# Fitting a nanobody to a Halobacillus glutaredoxin domain

How can a binder cover exposed hydrophobic side chains while satisfying the charges and backbone groups between them? This site on a glutaredoxin domain-containing protein from Halobacillus posed that problem, since burying a polar group without a partner costs energy.

Target sequence: MNVLYTIDGCHMCAEARKSLLDRHIPFKEVNLFRTPGAQKQLKERFGEVYVPVVLTSAASIKGKEIFTHSFHSITNK

Starting nanobody: QVQLQESGGGLVQAGGSLRLSCATSTHTFSTYNIAWFRQAPGKEREFVAVLGPSGGGTDYANSVKNRFTISRDNAKNTVYLQMNSLKPEDTAVYYCAAFRFRDVSGVGILEMNWGQGTQVTVSS

Numbering runs sequentially along each chain rather than by an antibody scheme. Every structure, gain, loss and tie below was computed, not measured. Each step was compared with the parent, the best design so far, and its substitutions were discarded unless stated otherwise.

## 1. p.Leu110Ile

The p.Leu110Ile substitution weakened predicted binding. In the parent, CDR3 Leu110 lay against target Ile7 and Val49 and shared a backbone hydrogen bond with the latter. The variant could not be placed reliably; branching nearer the backbone may have spoiled that fit.

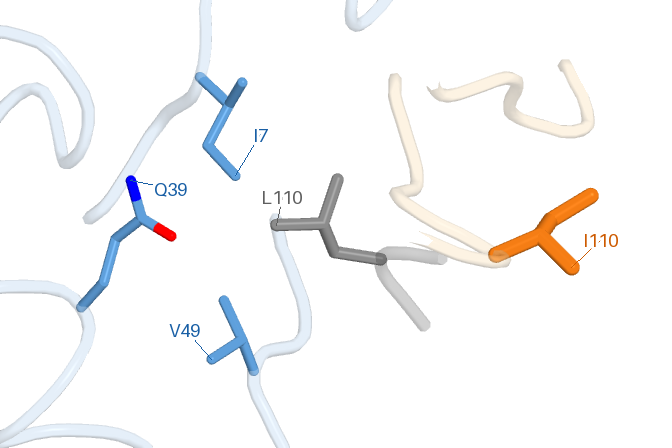
Substitution p.Leu110Ile overlaid on the parent's pose, with the old side chain gray, the new one orange, and target Ile7, Gln39 and Val49 blue. Only one of the repeated predictions is pictured each time, with dashes for its possible hydrogen bonds; the description keeps to bonds found in a majority of the models.

## 2. p.Phe99Met

The p.Phe99Met variant was expected to bind more weakly than the parent. CDR3 Phe99 had rested against target Phe33, whereas methionine left the pose uncertain. A flexible chain, though hydrophobic, probably replaced a flat ring poorly.

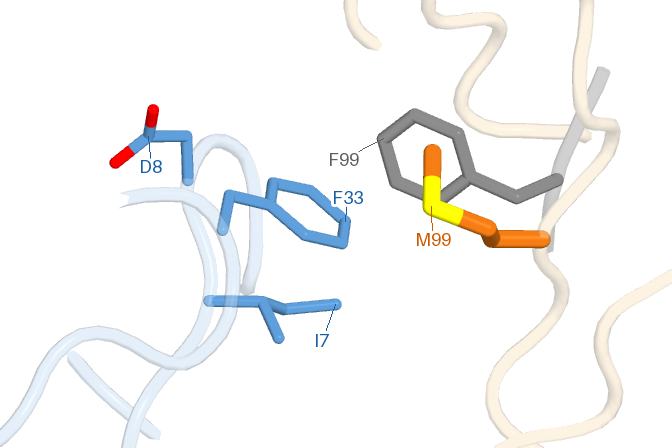
Substitution p.Phe99Met beside target Ile7, Asp8 and Phe33.

## 3. p.Asn33Asp

Following p.Asn33Asp, computed binding was essentially unaltered. Asn33 of CDR1 only grazed target Gly9, and aspartate made no lasting contact, suggesting that the added charge was too peripheral to matter.

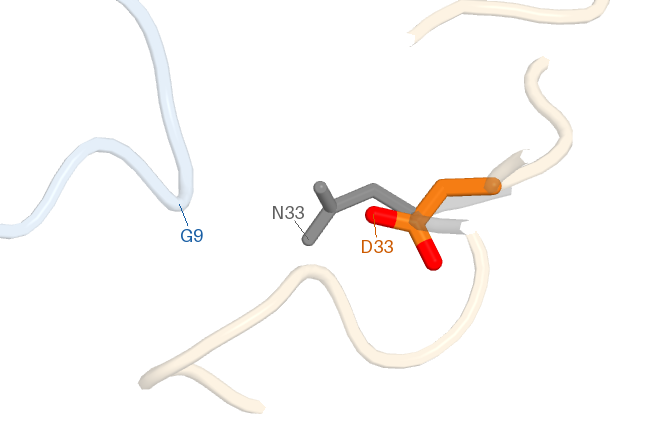
Substitution p.Asn33Asp with target Gly9.

## 4. p.Phe99Arg

The modelled grip of the p.Phe99Arg variant loosened sharply. No dependable pose emerged without the ring that had met target Phe33. Burying arginine's charge there was presumably costly, even with target Asp8 nearby.

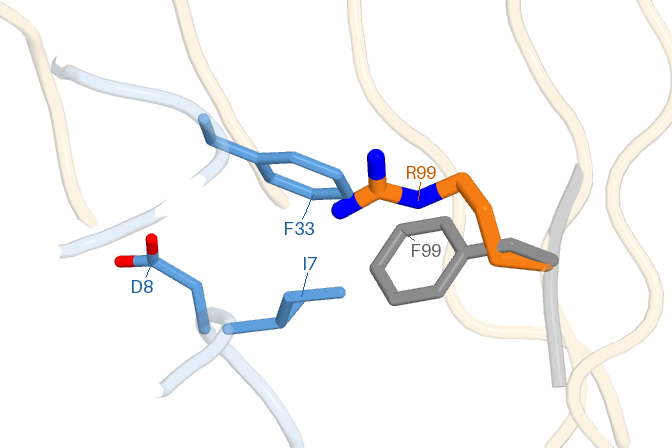
Substitution p.Phe99Arg overlaid on the parent's pose, with target Ile7, Asp8 and Phe33.

## 5. p.Val50Phe + p.Leu110Ile

The predicted interaction of p.Val50Phe + p.Leu110Ile lost strength against the parent. In CDR2, Phe50 kept valine's contact with target Asp8 and added Gly9 and Phe33. However, Ile110 lacked a stable contact, and binder Gly108 lost its backbone hydrogen bond to target Val51. Such losses apparently outweighed the gains, including a salt bridge from binder Arg102 to target Glu48.

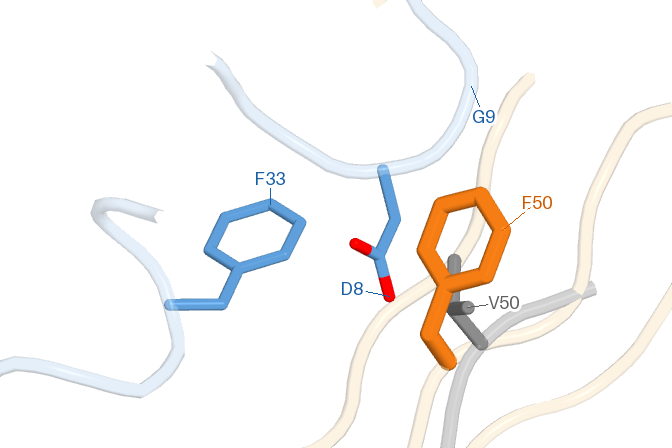
Substitution p.Val50Phe with target Asp8, Gly9 and Phe33.

## 6. p.Phe99His

The p.Phe99His change seemed to hurt predicted binding badly. Histidine retained a ring at the position facing target Phe33, yet the complex was poorly defined. That ring may have been too small and polar.

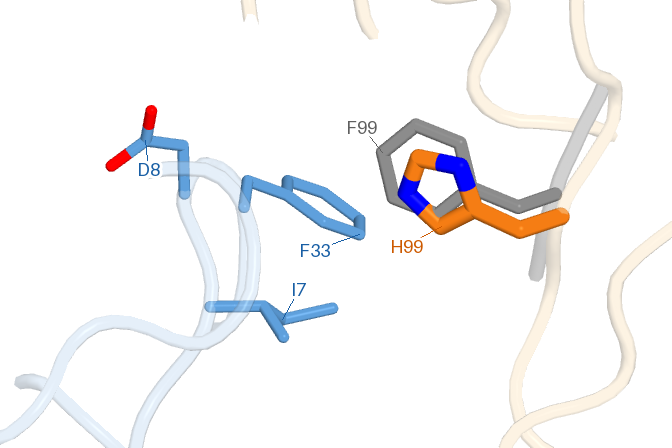
Substitution p.Phe99His near target Ile7, Asp8 and Phe33.

## 7. p.Phe99Leu + p.Ile109Asn

Together, p.Phe99Leu + p.Ile109Asn weakened computed binding. The pair removed both the aromatic partner of target Phe33 and the CDR3 isoleucine lying along target Glu48 and Tyr50. No trustworthy pose resulted, and neither substitution could be blamed alone.

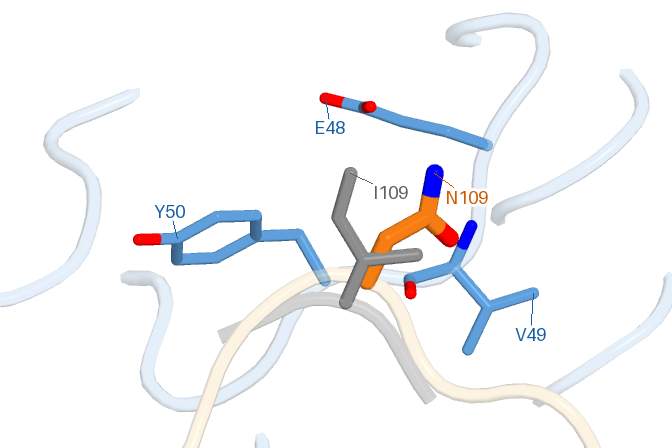
Substitution p.Ile109Asn beside target Glu48, Val49 and Tyr50.

## 8. p.Asp59His

The p.Asp59His variant was predicted to bind less well than the parent. CDR2 Asp59 had formed a salt bridge with target Arg34 while sitting near the like-charged target Asp8. The variant's placement was uncertain, but losing the bridge plausibly cost more than relieving the repulsion saved.

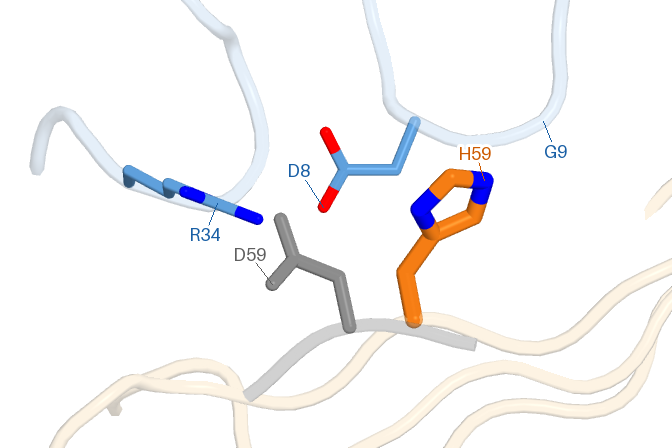
Substitution p.Asp59His with target Asp8, Gly9 and Arg34.

## 9. p.Val50Tyr + p.Phe101Ser

Following p.Val50Tyr + p.Phe101Ser, modelled binding was reduced. Binder Val50 had touched target Asp8, and CDR3 Phe101 had covered target Ile7, Cys10 and Val51. Serine may have uncovered that hydrophobic patch, or tyrosine crowded its neighbours; no reliable pose distinguished these explanations.

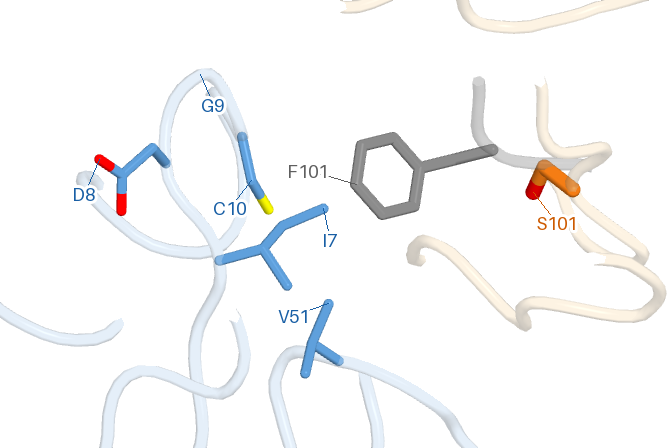
Substitution p.Phe101Ser with target Ile7, Cys10, Val51 and neighbours.

## 10. p.Asp59Tyr + p.Phe99Met

The computed grip of p.Asp59Tyr + p.Phe99Met loosened greatly. The partners of target Arg34 and Phe33 were both replaced, and the pose became doubtful. Methionine alone had cost less, suggesting a further penalty for replacing the salt-bridging aspartate.

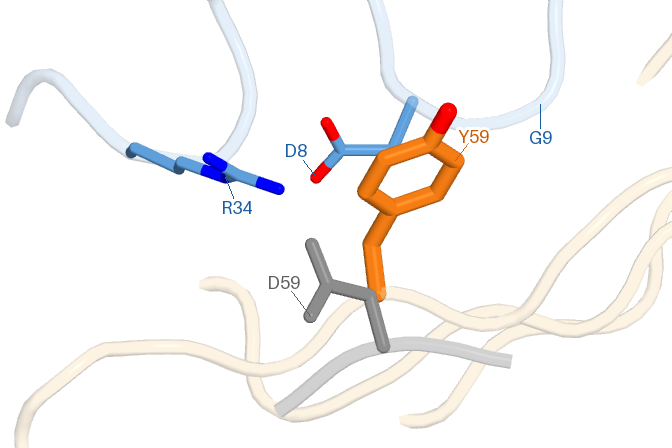
Substitution p.Asp59Tyr near target Asp8, Gly9 and Arg34.

## 11. p.Ala35Phe

The modelled interaction of p.Ala35Phe lost strength relative to the parent. Ala35 of CDR1 had just brushed target Phe33, and phenylalanine gave no convincing arrangement. There was probably too little room for another ring.

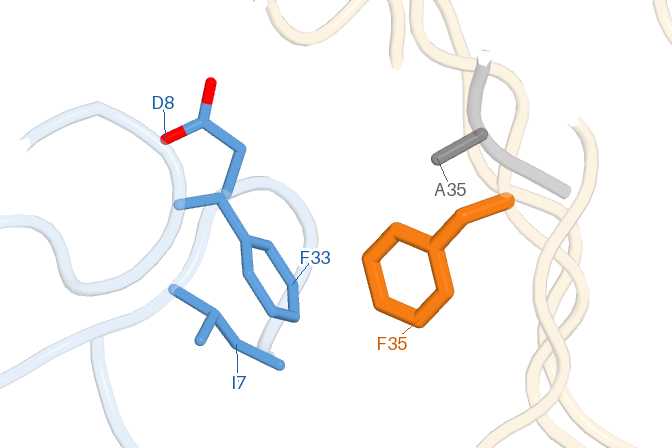
Substitution p.Ala35Phe with target Ile7, Asp8 and Phe33.

## 12. p.Gly106Leu

The p.Gly106Leu change appeared to hurt computed binding. CDR3 Gly106 had skimmed target Gly63 and Lys64; leucine instead reached target Tyr50 and Lys62. Despite gains elsewhere, binder Val107 lost target Lys62 and binder Ile109 lost target Glu48, so leucine may have displaced its neighbours.

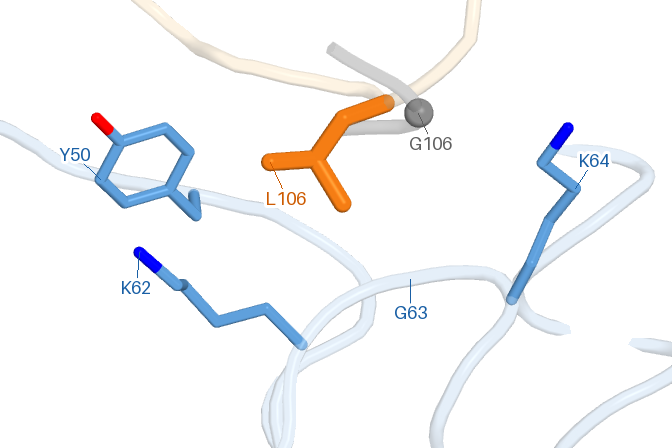
Substitution p.Gly106Leu beside target Tyr50, Lys62, Gly63 and Lys64.

## 13. p.Phe99Tyr

The p.Phe99Tyr substitution strengthened predicted binding, and the variant became the parent. Tyr99 kept the contact with target Phe33, added target Ile7 and hydrogen-bonded to the backbone of target Asp8. Unlike the earlier replacements, it preserved the six-membered ring, and its hydroxyl presumably supplied the new bond.

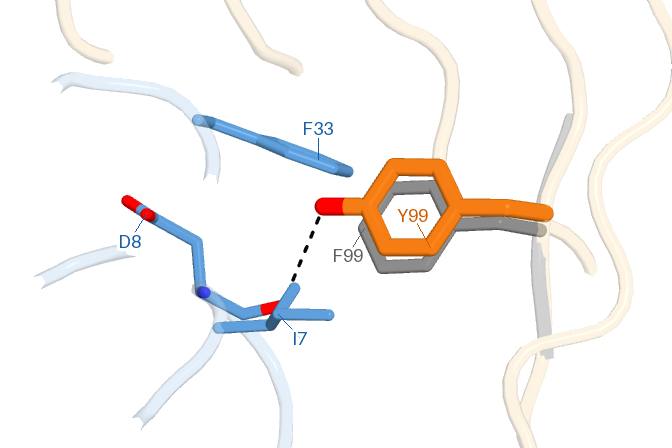
Substitution p.Phe99Tyr with target Ile7, Asp8 and Phe33.

## 14. p.Gly108Leu

The p.Gly108Leu variant was expected to bind far more strongly than the parent and replaced it. CDR3 Gly108 had offered only a backbone hydrogen bond to target Val51. Leucine kept it and nestled against target Met12 and Val51, probably burying exposed hydrophobic surface. Binder Gly106 also gained a backbone hydrogen bond with target Lys64.

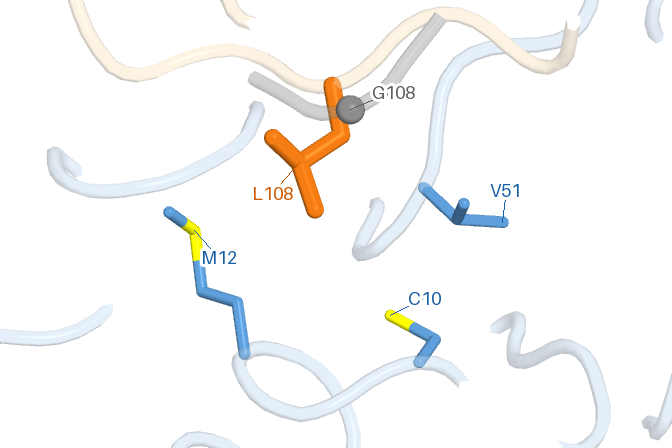
Substitution p.Gly108Leu near target Cys10, Met12 and Val51.

## 15. p.Asn33Val + p.Leu110Ser

Following p.Asn33Val + p.Leu110Ser, predicted binding was greatly reduced, with no credible pose. Binder Asn33 had scarcely reached target Gly9, whereas Leu110 had covered target Ile7 and Val49. Small, polar serine was therefore the likelier cause, though it was never tested alone.

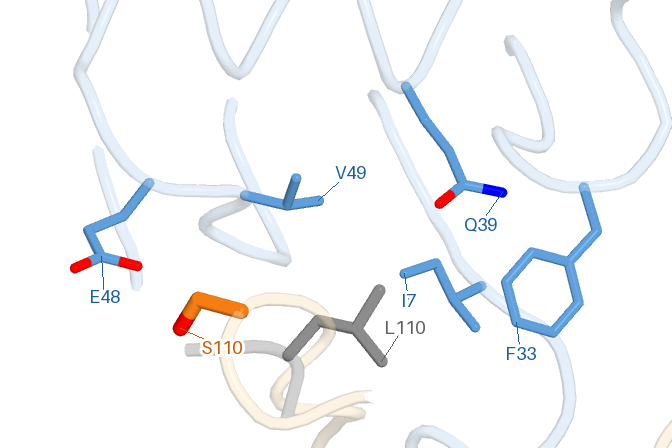
Substitution p.Leu110Ser overlaid on the parent's pose, with target Ile7, Phe33, Val49 and neighbours.

## 16. p.Phe101Asn + p.Leu110Arg

The modelled grip of p.Phe101Asn + p.Leu110Arg slackened severely. The original side chains had covered the patch around target Ile7, Val49 and Val51, but neither polar replacement held a contact. The binder shifted, and its Gly106 lost the bond to target Lys64, consistent with the loss of hydrophobic anchoring.

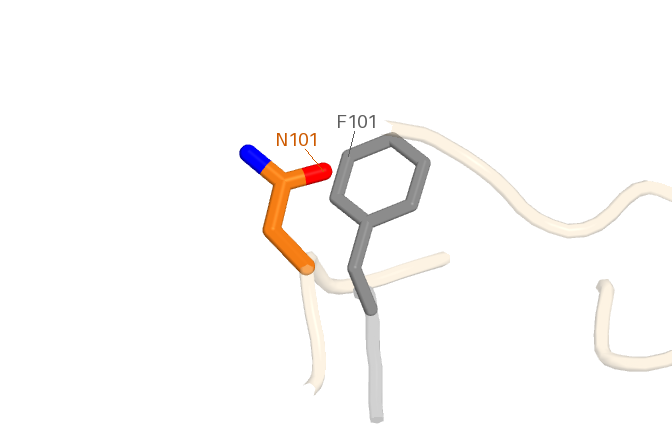
Substitution p.Phe101Asn, with the parent overlaid on the variant's pose and no target residue near enough to draw.

## 17. p.Gly52Ile + p.Ile109Arg

The predicted interaction of p.Gly52Ile + p.Ile109Arg gained strength over the parent, and both substitutions were carried forward. In CDR2, Ile52 reached target Asp8 and Gly9, where glycine had made no persistent contact. Arg109 lay along target Glu48 and Tyr50 as isoleucine had, without a salt bridge, and binder Val107 added target Gly63. The extra packing may have helped, but neither substitution was isolated.

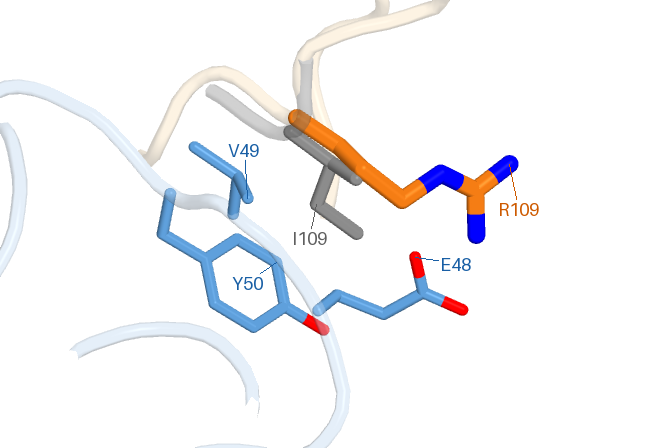
Substitution p.Ile109Arg beside target Glu48, Val49 and Tyr50.

## 18. p.Ile52Arg + p.Gly106Glu

The p.Ile52Arg + p.Gly106Glu change seemed to hurt modelled binding greatly. Arg52 only skimmed target Asp8 and Gly9, and framework Glu44 lost target Pro36. Glu106 kept the backbone bond to target Lys64 and also leaned against it. Neither new charge formed a salt bridge, so lost packing may have gone uncompensated.

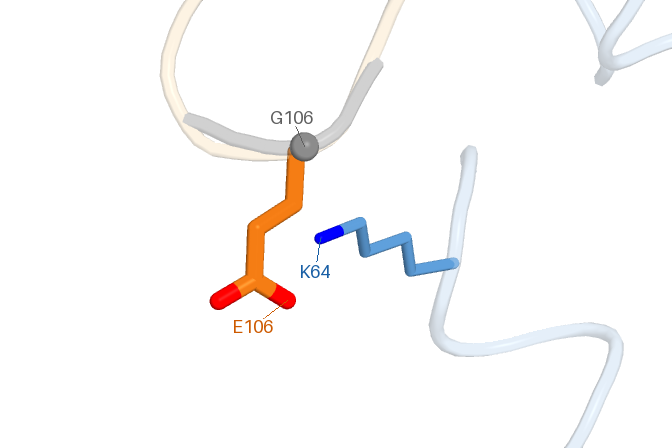
Substitution p.Gly106Glu with target Lys64.

## 19. p.Val107Tyr + p.Leu108Ile

Together, p.Val107Tyr + p.Leu108Ile sharply weakened predicted binding. In CDR3, Tyr107 retained target Tyr50 and Lys62 but lost Gly63. Ile108 kept target Met12 and the backbone bond to target Val51, yet no longer packed against that valine. Binder Arg109 gained a salt bridge with target Glu48. These modest changes did not fully explain so large a drop.

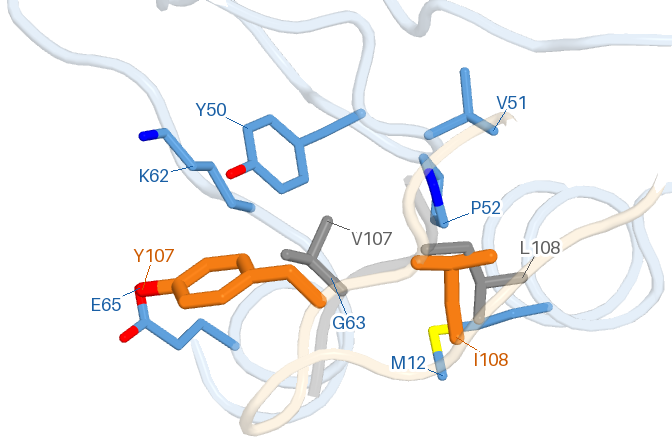
Substitutions p.Val107Tyr + p.Leu108Ile with target Met12, Tyr50, Val51, Lys62 and Gly63.

## What this target wants from a binder

The best design came from step 17 and carried p.Gly52Ile + p.Phe99Tyr + p.Gly108Leu + p.Ile109Arg. It was predicted to bind far better than the starting nanobody, with a confidently modelled interface.

Final sequence: QVQLQESGGGLVQAGGSLRLSCATSTHTFSTYNIAWFRQAPGKEREFVAVLIPSGGGTDYANSVKNRFTISRDNAKNTVYLQMNSLKPEDTAVYYCAAYRFRDVSGVLRLEMNWGQGTQVTVSS

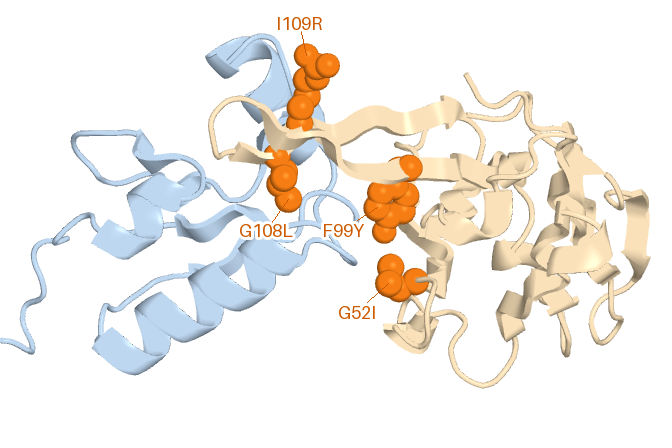
The whole final complex, with the target pale blue, the binder pale orange and the side chains that differ from the start as orange spheres.

The predictions favored a largely hydrophobic CDR3 whose backbone, at positions 106, 108 and 110, bonded to target Lys64, Val51 and Val49, respectively. Leucine suited binder positions 108 and 110, while tyrosine at 99 combined aromatic packing with a hydrogen bond. Binder Phe37, Phe47 and Met112, never varied, also surrounded target Phe33, and binder Asp59 supplied an acid for target Arg34.

On the weaker evidence of paired substitutions, the predictions also favored valine at binder positions 50 and 107, isoleucine at 52, phenylalanine at 101 and arginine at 109. They disfavored polar replacements at 101 and 110, isoleucine at 110, loss of the six-membered ring at 99, and added bulk at 35 or 106. Larger side chains fared best when they added contacts while preserving those already made.